The target was the transcriptional activator HlyU from Alphaproteobacteria. Its site comprised one face of an acidic helix, the preceding loop, and neighbouring strands and loops. The binder was an antibody Fv with heavy-chain (HC) and light-chain (LC) variable domains.

Target sequence: MAGFFSNLFGGGNKDGRPAPAETVEYNGYHITPEPLADGGQFRIAALIECDVGGERKSHQLIRADVLSDYDAAVEASLSKARQAIDQQGTALFD

Starting Fv: VH: QVQLVQSGAEVKKPGASVKVSCKASGYPFTNLLINWVRQAPRQGLEWMGMIFANKGDTRYAQKFKDRVTMTRDTSTSTVYMELSSLRSEDTAVYYCARRRYTSSGKLAGYWGQGTLVTVSS VL: DIVMTQTPLSLSVTPGQPASISCRSSESLVDSYGYTALYWYLHKPGQPPQLLIYLVSKRASGVPDRFSGSGSGTDFTLKISRVEAEDVGVYYCMQSVQDPHTFGGGTKVEIK

The two are predicted to dock like this:
Amino acid sequence: MAGFFSNLFGGGNKDGRPAPAETVEYNGYHITPEPLADGGQFRIAALIECDVGGERKSHQLIRADVLSDYDAAVEASLSKARQAIDQQGTALFD
Amino acid sequence: QVQLVQSGAEVKKPGASVKVSCKASGYPFTNLLINWVRQAPRQGLEWMGMIFANKGDTRYAQKFKDRVTMTRDTSTSTVYMELSSLRSEDTAVYYCARRRYTSSGKLAGYWGQGTLVTVSS
Amino acid sequence: DIVMTQTPLSLSVTPGQPASISCRSSESLVDSYGYTALYWYLHKPGQPPQLLIYLVSKRASGVPDRFSGSGSGTDFTLKISRVEAEDVGVYYCMQSVQDPHTFGGGTKVEIK
Repeated sequence: MAGFFSNLFGGGNKDGRPAPAETVEYNGYHITPEPLADGGQFRIAALIECDVGGERKSHQLIRADVLSDYDAAVEASLSKARQAIDQQGTALFD
Repeated sequence: QVQLVQSGAEVKKPGASVKVSCKASGYPFTNLLINWVRQAPRQGLEWMGMIFANKGDTRYAQKFKDRVTMTRDTSTSTVYMELSSLRSEDTAVYYCARRRYTSSGKLAGYWGQGTLVTVSS
Repeated sequence: DIVMTQTPLSLSVTPGQPASISCRSSESLVDSYGYTALYWYLHKPGQPPQLLIYLVSKRASGVPDRFSGSGSGTDFTLKISRVEAEDVGVYYCMQSVQDPHTFGGGTKVEIK
């Protein structure tokens, strides 16, 4: 999971290239919802990234929750990622 | 810039198989969920199943479960839908489709151009 | 299988007038997380289907704000506040709360 997005973002996103179409910006963070296929359902998950002190930091959010509809899982992943950012800020990367 | 490009039209006899390709471009292939939907002449839309390209996990509509196989080739960013034991009622336009969040935070829908499969004696 | 029932089967609308399409499901479309997996598509002549509305009321990218979705549970509505010529086609609701995903029978919208 992280390797895929690291290759995408590490290769050029900090250079002003557009983020991939599935990355959402929130309060200076980049959230990439990544629901994980799990037993015919989709587990709530997202990659959260932010530039901290000139370094791109990342946090992989993975929840126990699963949903059968992929787009609902994406929305839930975004919601949980926003909540984590609101509660912890850059402490997510500790 | 995101495109789904499908293979060309096919004419098949009953009992044969067809394998329709759907190449994704303009976006990394992993985390790609592709739905297959068909429309028979003068009919509505029918969901056949889906493949999550990351791990290759599939879910098939029960109606097609014994005859459909969906696969992917990550090196070419292509998914495939193979339907076997074709019947005349399988004559339809077959679409691959995905939905993806854009950088604006809104969902976008992308559909291939459709592949006409004609099954006739 | 969840049956999706659309009404009306067809609409003939004067340009600039509103249109309303109903979709009813045989079962609740609300999942265990509280999301409602209900979608609206437009299939224009000569084009593949296009996504209009996702998760009941959210407009897809590039969809004009004259399109709005509403509803809950088993009853859903797509509204077009002012129908334009490019809105001609067949409208489908779709559920993906359970497999198989199922579409409504379609509502044809024409300009008179």

Numbering was sequential along each chain, and residues without an HC or LC prefix belong to the target. All structures and binding changes were computed from modelled interfaces, not measured. At each step, mutations were introduced into the best design so far, termed the template.

## Step 1: HC 103, LC 33 and LC 39

HC p.Ser103Asp, LC p.Tyr33Asp and LC p.Tyr39Asp were introduced together. HC Ser103 had shared a backbone hydrogen bond with Ala21. LC Tyr33 had hydrogen-bonded to Asp65 and lain against Leu67, Ala76 and Lys80, while LC Tyr39 had hydrogen-bonded to Asp69 and Asp71.

Predicted binding deteriorated sharply, and the starting design was retained. The variant could not be placed reliably on the target. Repulsion between the added carboxylates and the acidic site was a plausible cause.

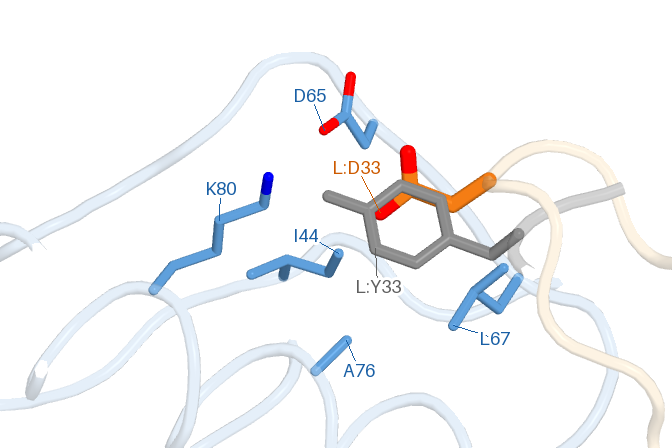
LC p.Tyr33Asp, with the old side chain in gray, the new one in orange, and target Ile44, Asp65, Leu67, Ala76 and Lys80 in blue. Each close-up shows one of several predicted models, with close polar atoms joined by dashes; the discussion ignores those that don't recur across predictions.

## Step 2: HC 102 and LC 39

HC p.Thr102Arg was paired with LC p.Tyr39His. The threonine had only grazed Ala21, Thr23 and Val24, whereas the tyrosine had bridged Asp69 and Asp71.

Grafting the pair onto the template greatly improved its modelled grip, and both were carried forward. LC His39 hydrogen-bonded to the same aspartates, while HC Arg102 stayed peripheral. The pose shifted, bringing HC Asn31 to Glu34 and HC Arg99 against Tyr70. A more compact donor and added positive charge may both have suited the acidic surface, but their effects were not separated.

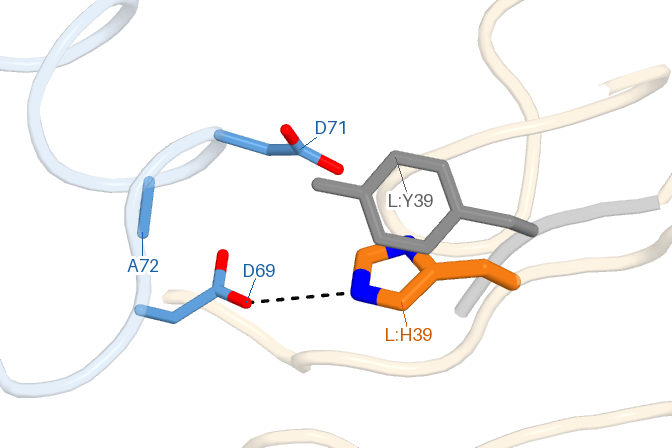
LC p.Tyr39His beside target Asp69, Asp71 and Ala72.

## Step 3: HC 59, LC 33 and LC 54

This step combined HC p.Arg59Ser, LC p.Tyr33Trp and LC p.Tyr54Arg. HC Arg59 had hydrogen-bonded to the Gly40 and Ser68 backbones, LC Tyr33 had contacted Asp65, Leu67 and Ala76, and framework LC Tyr54 had rested against Asp71.

The outcome was a large loss of predicted binding, and the variant was discarded. No dependable complex was obtained, so lost hydrogen bonds could not be distinguished from crowding by the new side chains.

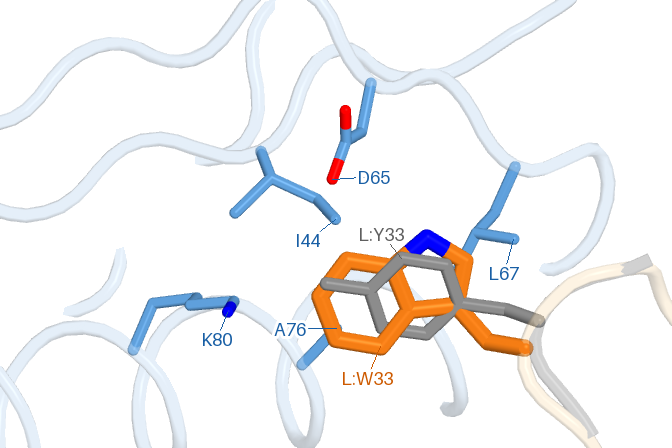
LC p.Tyr33Trp near target Asp65, Leu67 and Ala76.

## Step 4: LC 35

A single change was made in CDR-L1, LC p.Tyr35Trp. The tyrosine had covered Ala72, Glu75 and Ala76 on the helix and hydrogen-bonded to the Ala76 backbone.

The computed outcome was a steep decline in binding, so tyrosine was kept. Tryptophan reached Leu67 as well but lacked the hydrogen bond, and HC contacts with Glu34 and Gly40 disappeared. The larger ring probably fitted poorly over these alanines.

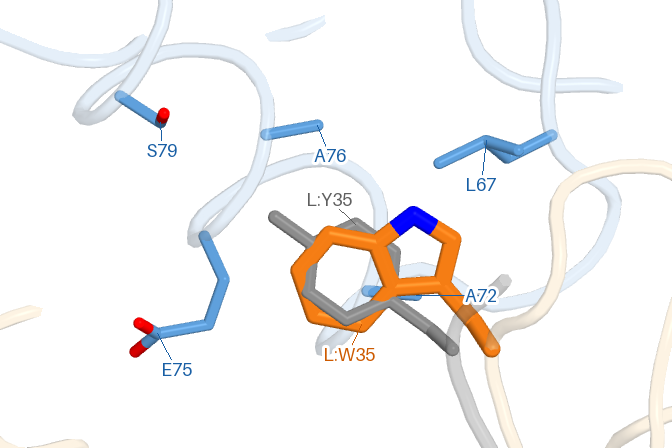
LC p.Tyr35Trp with target Leu67, Ala72, Glu75 and Ala76.

## Step 5: HC 102 and LC 96

HC p.Arg102Gly and LC p.Ser96Gly removed two side chains. The arginine had skimmed Ala21, and the serine had hydrogen-bonded to Asp69.

The pair was expected to leave the strength of the complex essentially unchanged, and the template stood. LC Gly96 made a backbone hydrogen bond to Ser68, and LC Tyr33 regained its bond to Asp65, possibly offsetting the loss at Asp69.

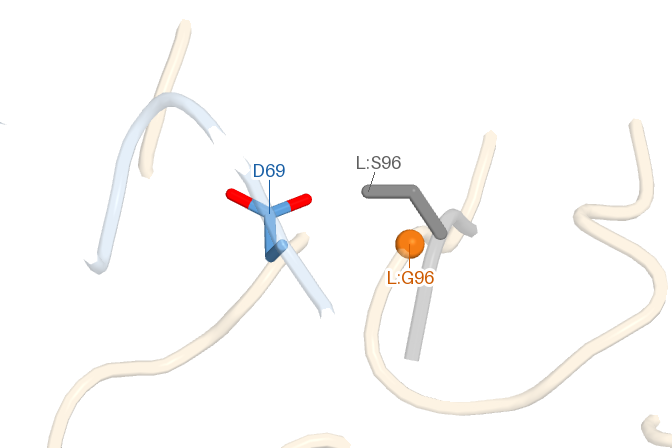
LC p.Ser96Gly beside target Asp69.

## Step 6: HC 101

HC p.Tyr101Leu altered a CDR-H3 residue that had contacted Glu22 and a nonpolar patch formed by Val24, Pro33, Val74 and Leu78.

Predicted binding strength appeared higher than for the template, and the mutation was adopted. Leucine gave up Glu22 but still covered the patch. Elsewhere, LC Tyr33 gained a hydrogen bond to Asp65 and HC Asn31 lost its bond to Glu34. A branched aliphatic side chain likely matched the patch without a hydroxyl to accommodate.

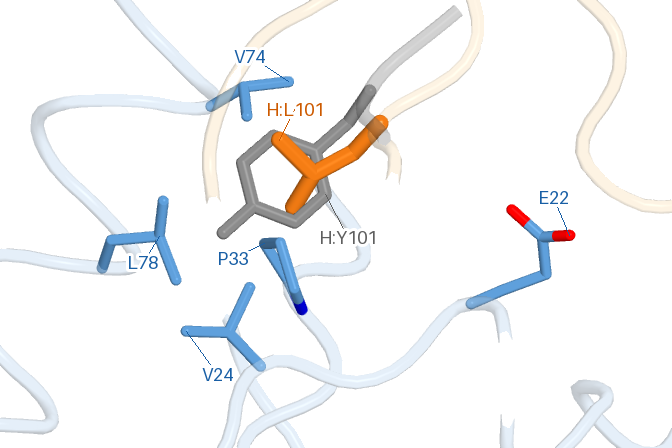
HC p.Tyr101Leu among target Glu22, Val24, Pro33, Val74 and Leu78.

## Step 7: LC 35

LC p.Tyr35Lys replaced the ring lying across Ala72, Glu75 and Ala76 with a flexible cation.

Modelled binding deteriorated markedly, and the mutation was dropped. Lysine touched only Ala72 and formed no salt bridge with Glu75, while LC His39 lost its hydrogen bond to Asp69. Together with step 4, this suggested that the size and flat shape of tyrosine mattered more here than complementary charge.

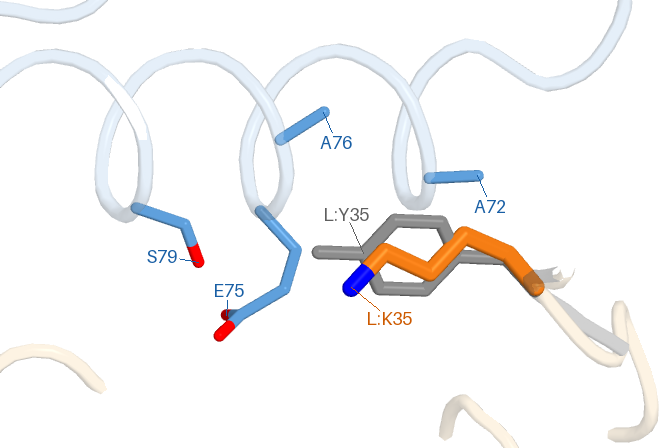
LC p.Tyr35Lys with target Ala72, Glu75, Ala76 and Ser79.

## Step 8: LC 32

LC p.Ser32Val changed a CDR-L1 residue that had made no persistent contact with the target.

Placing it on the template loosened the predicted grip, and serine was retained. Valine did not engage the target either, although HC Phe52 lost contact with Phe42. The local contacts did not explain the decline.

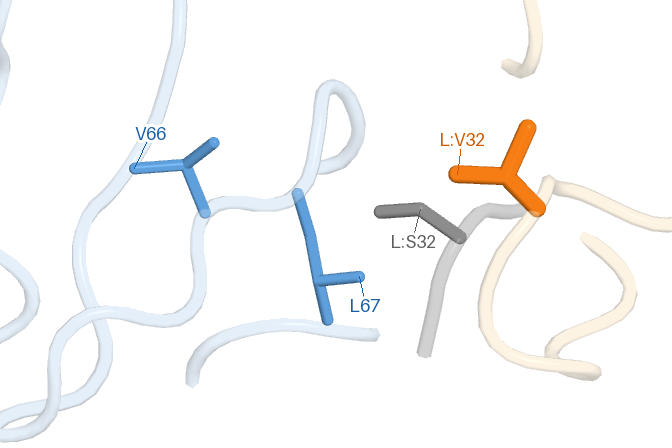
LC p.Ser32Val near target Val66 and Leu67.

## Step 9: HC 105 and LC 58

HC p.Gly105Val was combined with LC p.Lys58Glu. The glycine had lain at the margin of Val24 and Glu75, and the CDR-L2 lysine had formed a salt bridge with Glu75.

The result was a severe loss of computed binding, and neither mutation was kept. The bound orientation was uncertain. Charge reversal opposite Glu75 was a likely contributor, although valine may also have strained CDR-H3.

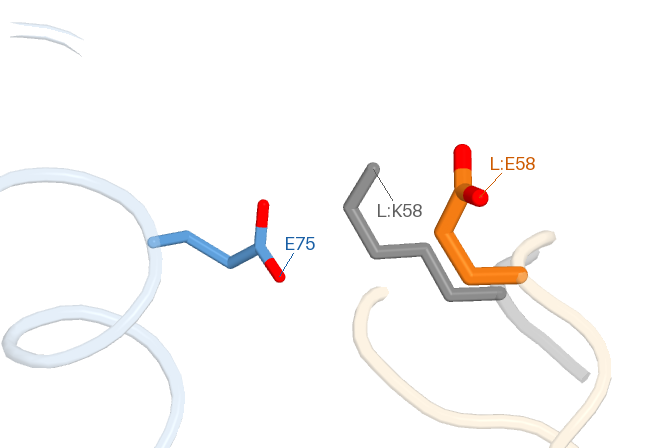
LC p.Lys58Glu near target Glu75, with the variant superimposed on the template pose.

## Step 10: LC 96

One change was made in CDR-L3, LC p.Ser96Thr, where serine had hydrogen-bonded to Asp69.

The predicted outcome was no appreciable change in binding, and serine stayed. Threonine preserved the bond, though LC His39 lost its own to Asp69. The position apparently had room for an added methyl group but drew no net benefit from it.

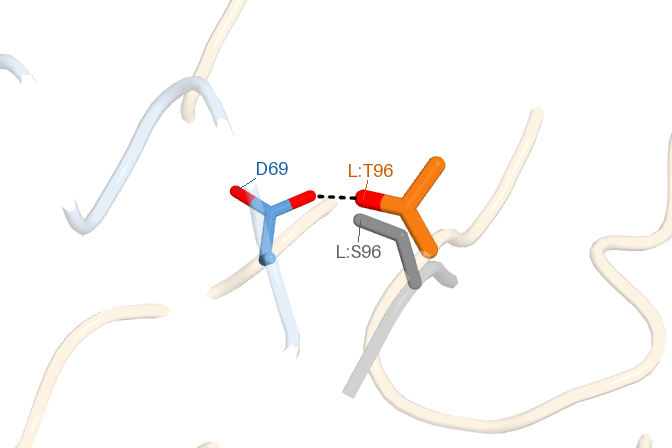
LC p.Ser96Thr beside target Asp69.

## Step 11: HC 107

HC p.Leu107Lys introduced a positive charge where leucine had rested against Asp71.

The mutation was expected to weaken the complex substantially and was set aside. Lysine made no lasting target contact. HC Leu101 parted from Val74, LC His39 sat less closely against Asp71, and the salt bridge between LC Lys58 and Glu75 was lost. Leucine may therefore have supported the surrounding interface.

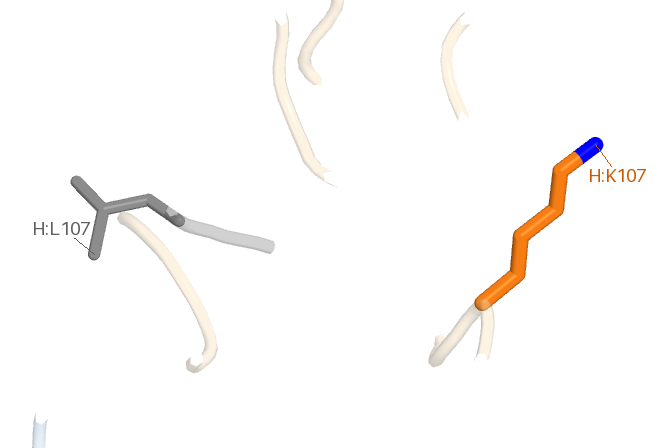
HC p.Leu107Lys, with the template superimposed on the variant pose and no target residue near enough to be drawn.

## Step 12: LC 33

LC p.Tyr33Leu was tested alone. The tyrosine had hydrogen-bonded to Asp65 and also contacted Ile44, Leu67, Ala76 and Lys80.

Modelled binding appeared stronger than for the template, which this variant replaced. Leucine touched only Asp65 and Leu67, but LC Asp31 now reached Leu67 and HC Leu101 reached Glu22, while HC Phe52 left Phe42. The smaller nonpolar side chain may have suited Leu67 and let its neighbours settle closer, outweighing the lost hydrogen bond.

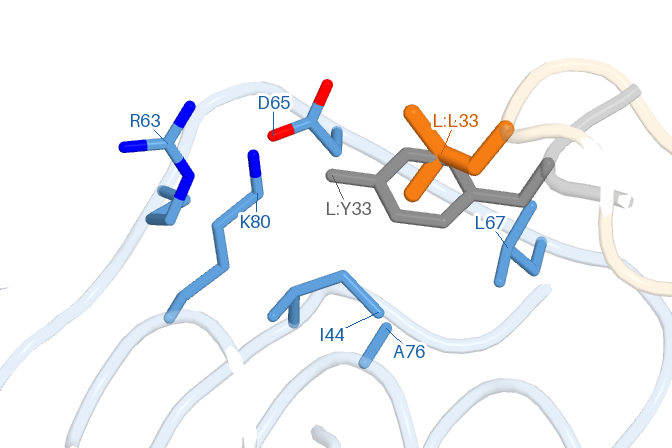
LC p.Tyr33Leu with target Ile44, Asp65, Leu67, Ala76 and Lys80.

## Step 13: HC 100 and LC 31

HC p.Arg100Gln and LC p.Asp31Thr neutralised residues that had contacted Glu22 and Leu67, respectively.

Predicted binding remained comparable, and the template was kept. In a shifted pose, glutamine still met Glu22, while threonine only brushed Leu67 and Ser68. A new hydrogen bond from LC Ser32 to the Val66 backbone may have balanced the one lost between HC Arg59 and Ser68.

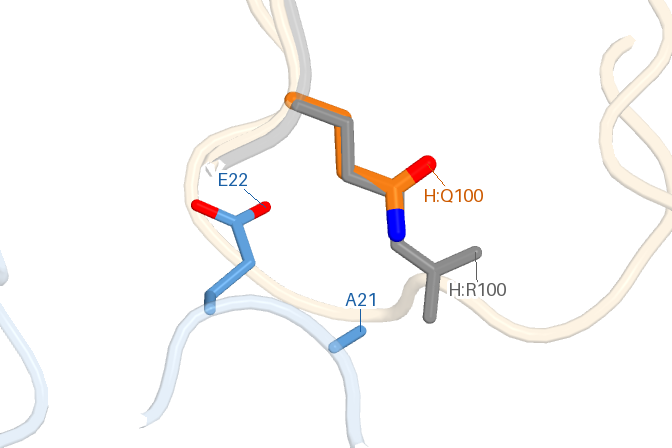
HC p.Arg100Gln near target Ala21 and Glu22, with the template superimposed on the variant pose.

## Step 14: HC 33, HC 100 and LC 99

HC p.Leu33Val, HC p.Arg100Tyr and LC p.Asp99Asn were combined. HC Leu33 had contacted Phe42 and Tyr70, HC Arg100 had contacted Glu22, and LC Asp99 had lacked a stable target partner.

Grafting these onto the template improved its computed grip, and all three were carried forward. Their own contacts were unchanged. HC Phe52 regained Phe42 and LC Ser96 settled against Asp69, although HC Arg59 lost its hydrogen bonds to Gly40 and Ser68. Closer packing or reduced negative charge may have helped, but no single mutation could be credited.

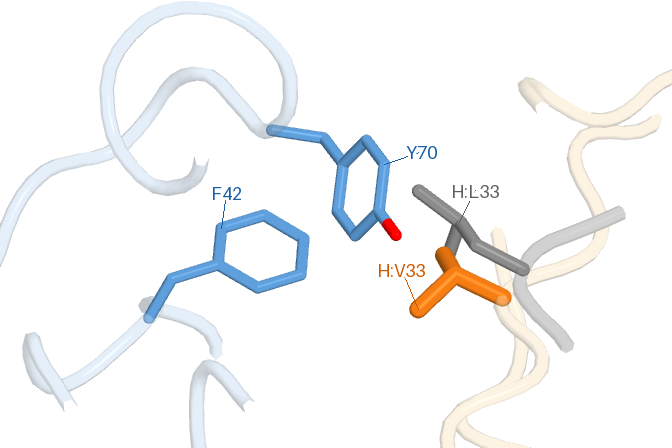
HC p.Leu33Val beside target Phe42 and Tyr70.

## Step 15: HC 99, HC 100 and LC 33

This variant carried HC p.Arg99Gly, HC p.Tyr100Trp and LC p.Leu33Arg. HC Arg99 had lain against Tyr70 and formed a salt bridge with Asp71. HC Tyr100 had touched Glu22, and LC Leu33 had touched Asp65 and Leu67.

The outcome was a large predicted loss of binding, and the template stood. No credible binding mode emerged. Removal of the salt bridge was a plausible cause, although either larger side chain could also have interfered.

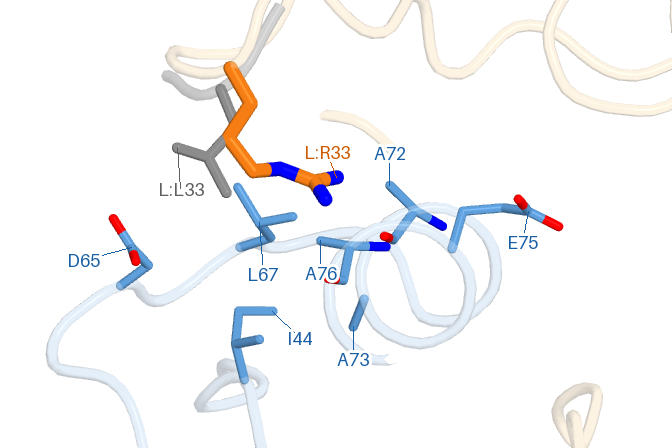
LC p.Leu33Arg near target Asp65, Leu67 and Ala76, with the variant superimposed on the template pose.

## Step 16: HC 103, LC 33 and LC 96

Three changes were made: HC p.Ser103Tyr, LC p.Leu33Gln and LC p.Ser96Gln. HC Ser103 had grazed Thr23 and Val24, LC Leu33 had contacted Asp65 and Leu67, and LC Ser96 had hydrogen-bonded to Asp69.

The modelled outcome was a pronounced decline in binding, and none was retained. The tyrosine remained peripheral, while LC Gln33 hydrogen-bonded to Asp65 and LC Gln96 to Ser68 and Asp69. These contacts did not account for the decline, which may have reflected the cost of burying polar amides.

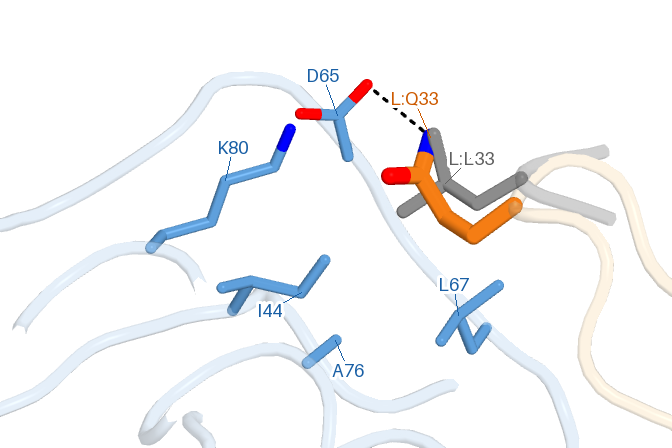
LC p.Leu33Gln with target Ile44, Asp65 and Leu67.

## Step 17: HC 27

HC p.Tyr27Leu replaced a CDR-H1 ring that had leaned on Ala21.

The complex was expected to remain about as strong, and the mutation was not adopted. Leucine made no sustained target contact, suggesting that the interaction with Ala21 contributed little.

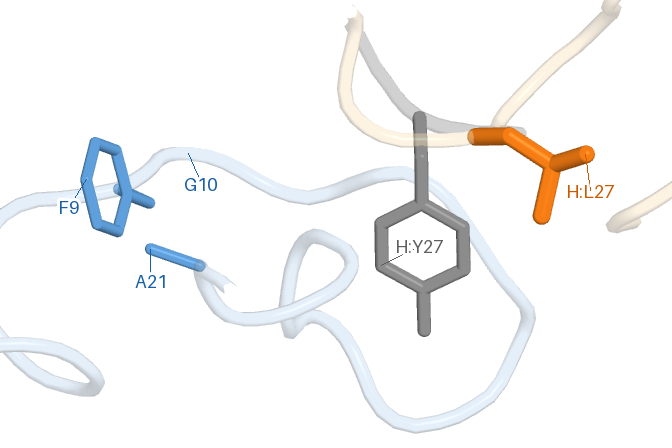
HC p.Tyr27Leu near target Phe9, Gly10 and Ala21.

## Step 18: HC 52

HC p.Phe52Tyr added a hydroxyl to the CDR-H2 ring that had contacted Ala37, Gly40 and Phe42.

Predicted binding strength appeared level with the template, which was retained. Tyrosine kept Ala37 and Phe42 but not Gly40, and HC Leu101 regained Leu78. The shared aromatic ring probably provided the useful packing.

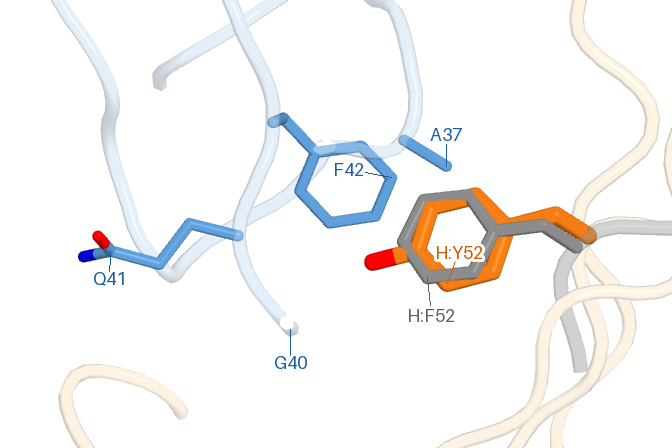
HC p.Phe52Tyr with target Ala37, Gly40, Gln41 and Phe42.

## Best design and preferences of the site

The step 14 variant ranked highest, with predicted binding far above that of the starting design. It carried HC p.Leu33Val, p.Arg100Tyr, p.Tyr101Leu and p.Thr102Arg, together with LC p.Tyr33Leu, p.Tyr39His and p.Asp99Asn.

Final Fv: VH: QVQLVQSGAEVKKPGASVKVSCKASGYPFTNLVINWVRQAPRQGLEWMGMIFANKGDTRYAQKFKDRVTMTRDTSTSTVYMELSSLRSEDTAVYYCARRYLRSSGKLAGYWGQGTLVTVSS VL: DIVMTQTPLSLSVTPGQPASISCRSSESLVDSLGYTALHWYLHKPGQPPQLLIYLVSKRASGVPDRFSGSGSGTDFTLKISRVEAEDVGVYYCMQSVQNPHTFGGGTKVEIK

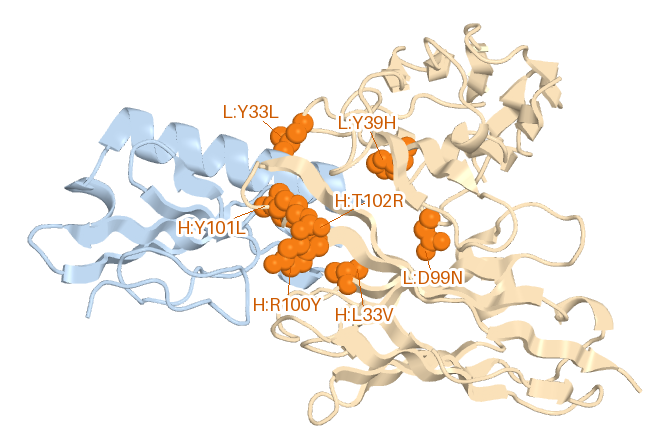
The final complex, with the target in pale blue, the binder in pale orange, and side chains differing from the start as orange spheres.

The predictions favoured a binder that met the acidic centre of the site with well-placed donors and cations: histidine at LC 39 between Asp69 and Asp71, a small residue at LC 96, arginine at HC 99 opposite Asp71, and lysine at LC 58 beside Glu75. Most of this evidence came from combined mutations. Single mutations supported leucine at HC 101 on the patch around Val24 and Val74, leucine at LC 33 against Leu67, leucine at HC 107 beside Asp71, and tyrosine at LC 35 across the helix. Either phenylalanine or tyrosine served at HC 52 against Phe42.

The predictions disfavoured lysine at LC 35 or HC 107 despite the nearby acids, tryptophan at LC 35, valine at LC 32, and combinations that placed new carboxylates against the acidic surface. At the packing positions, they favoured side chains of matching size and shape over extra bulk or charge.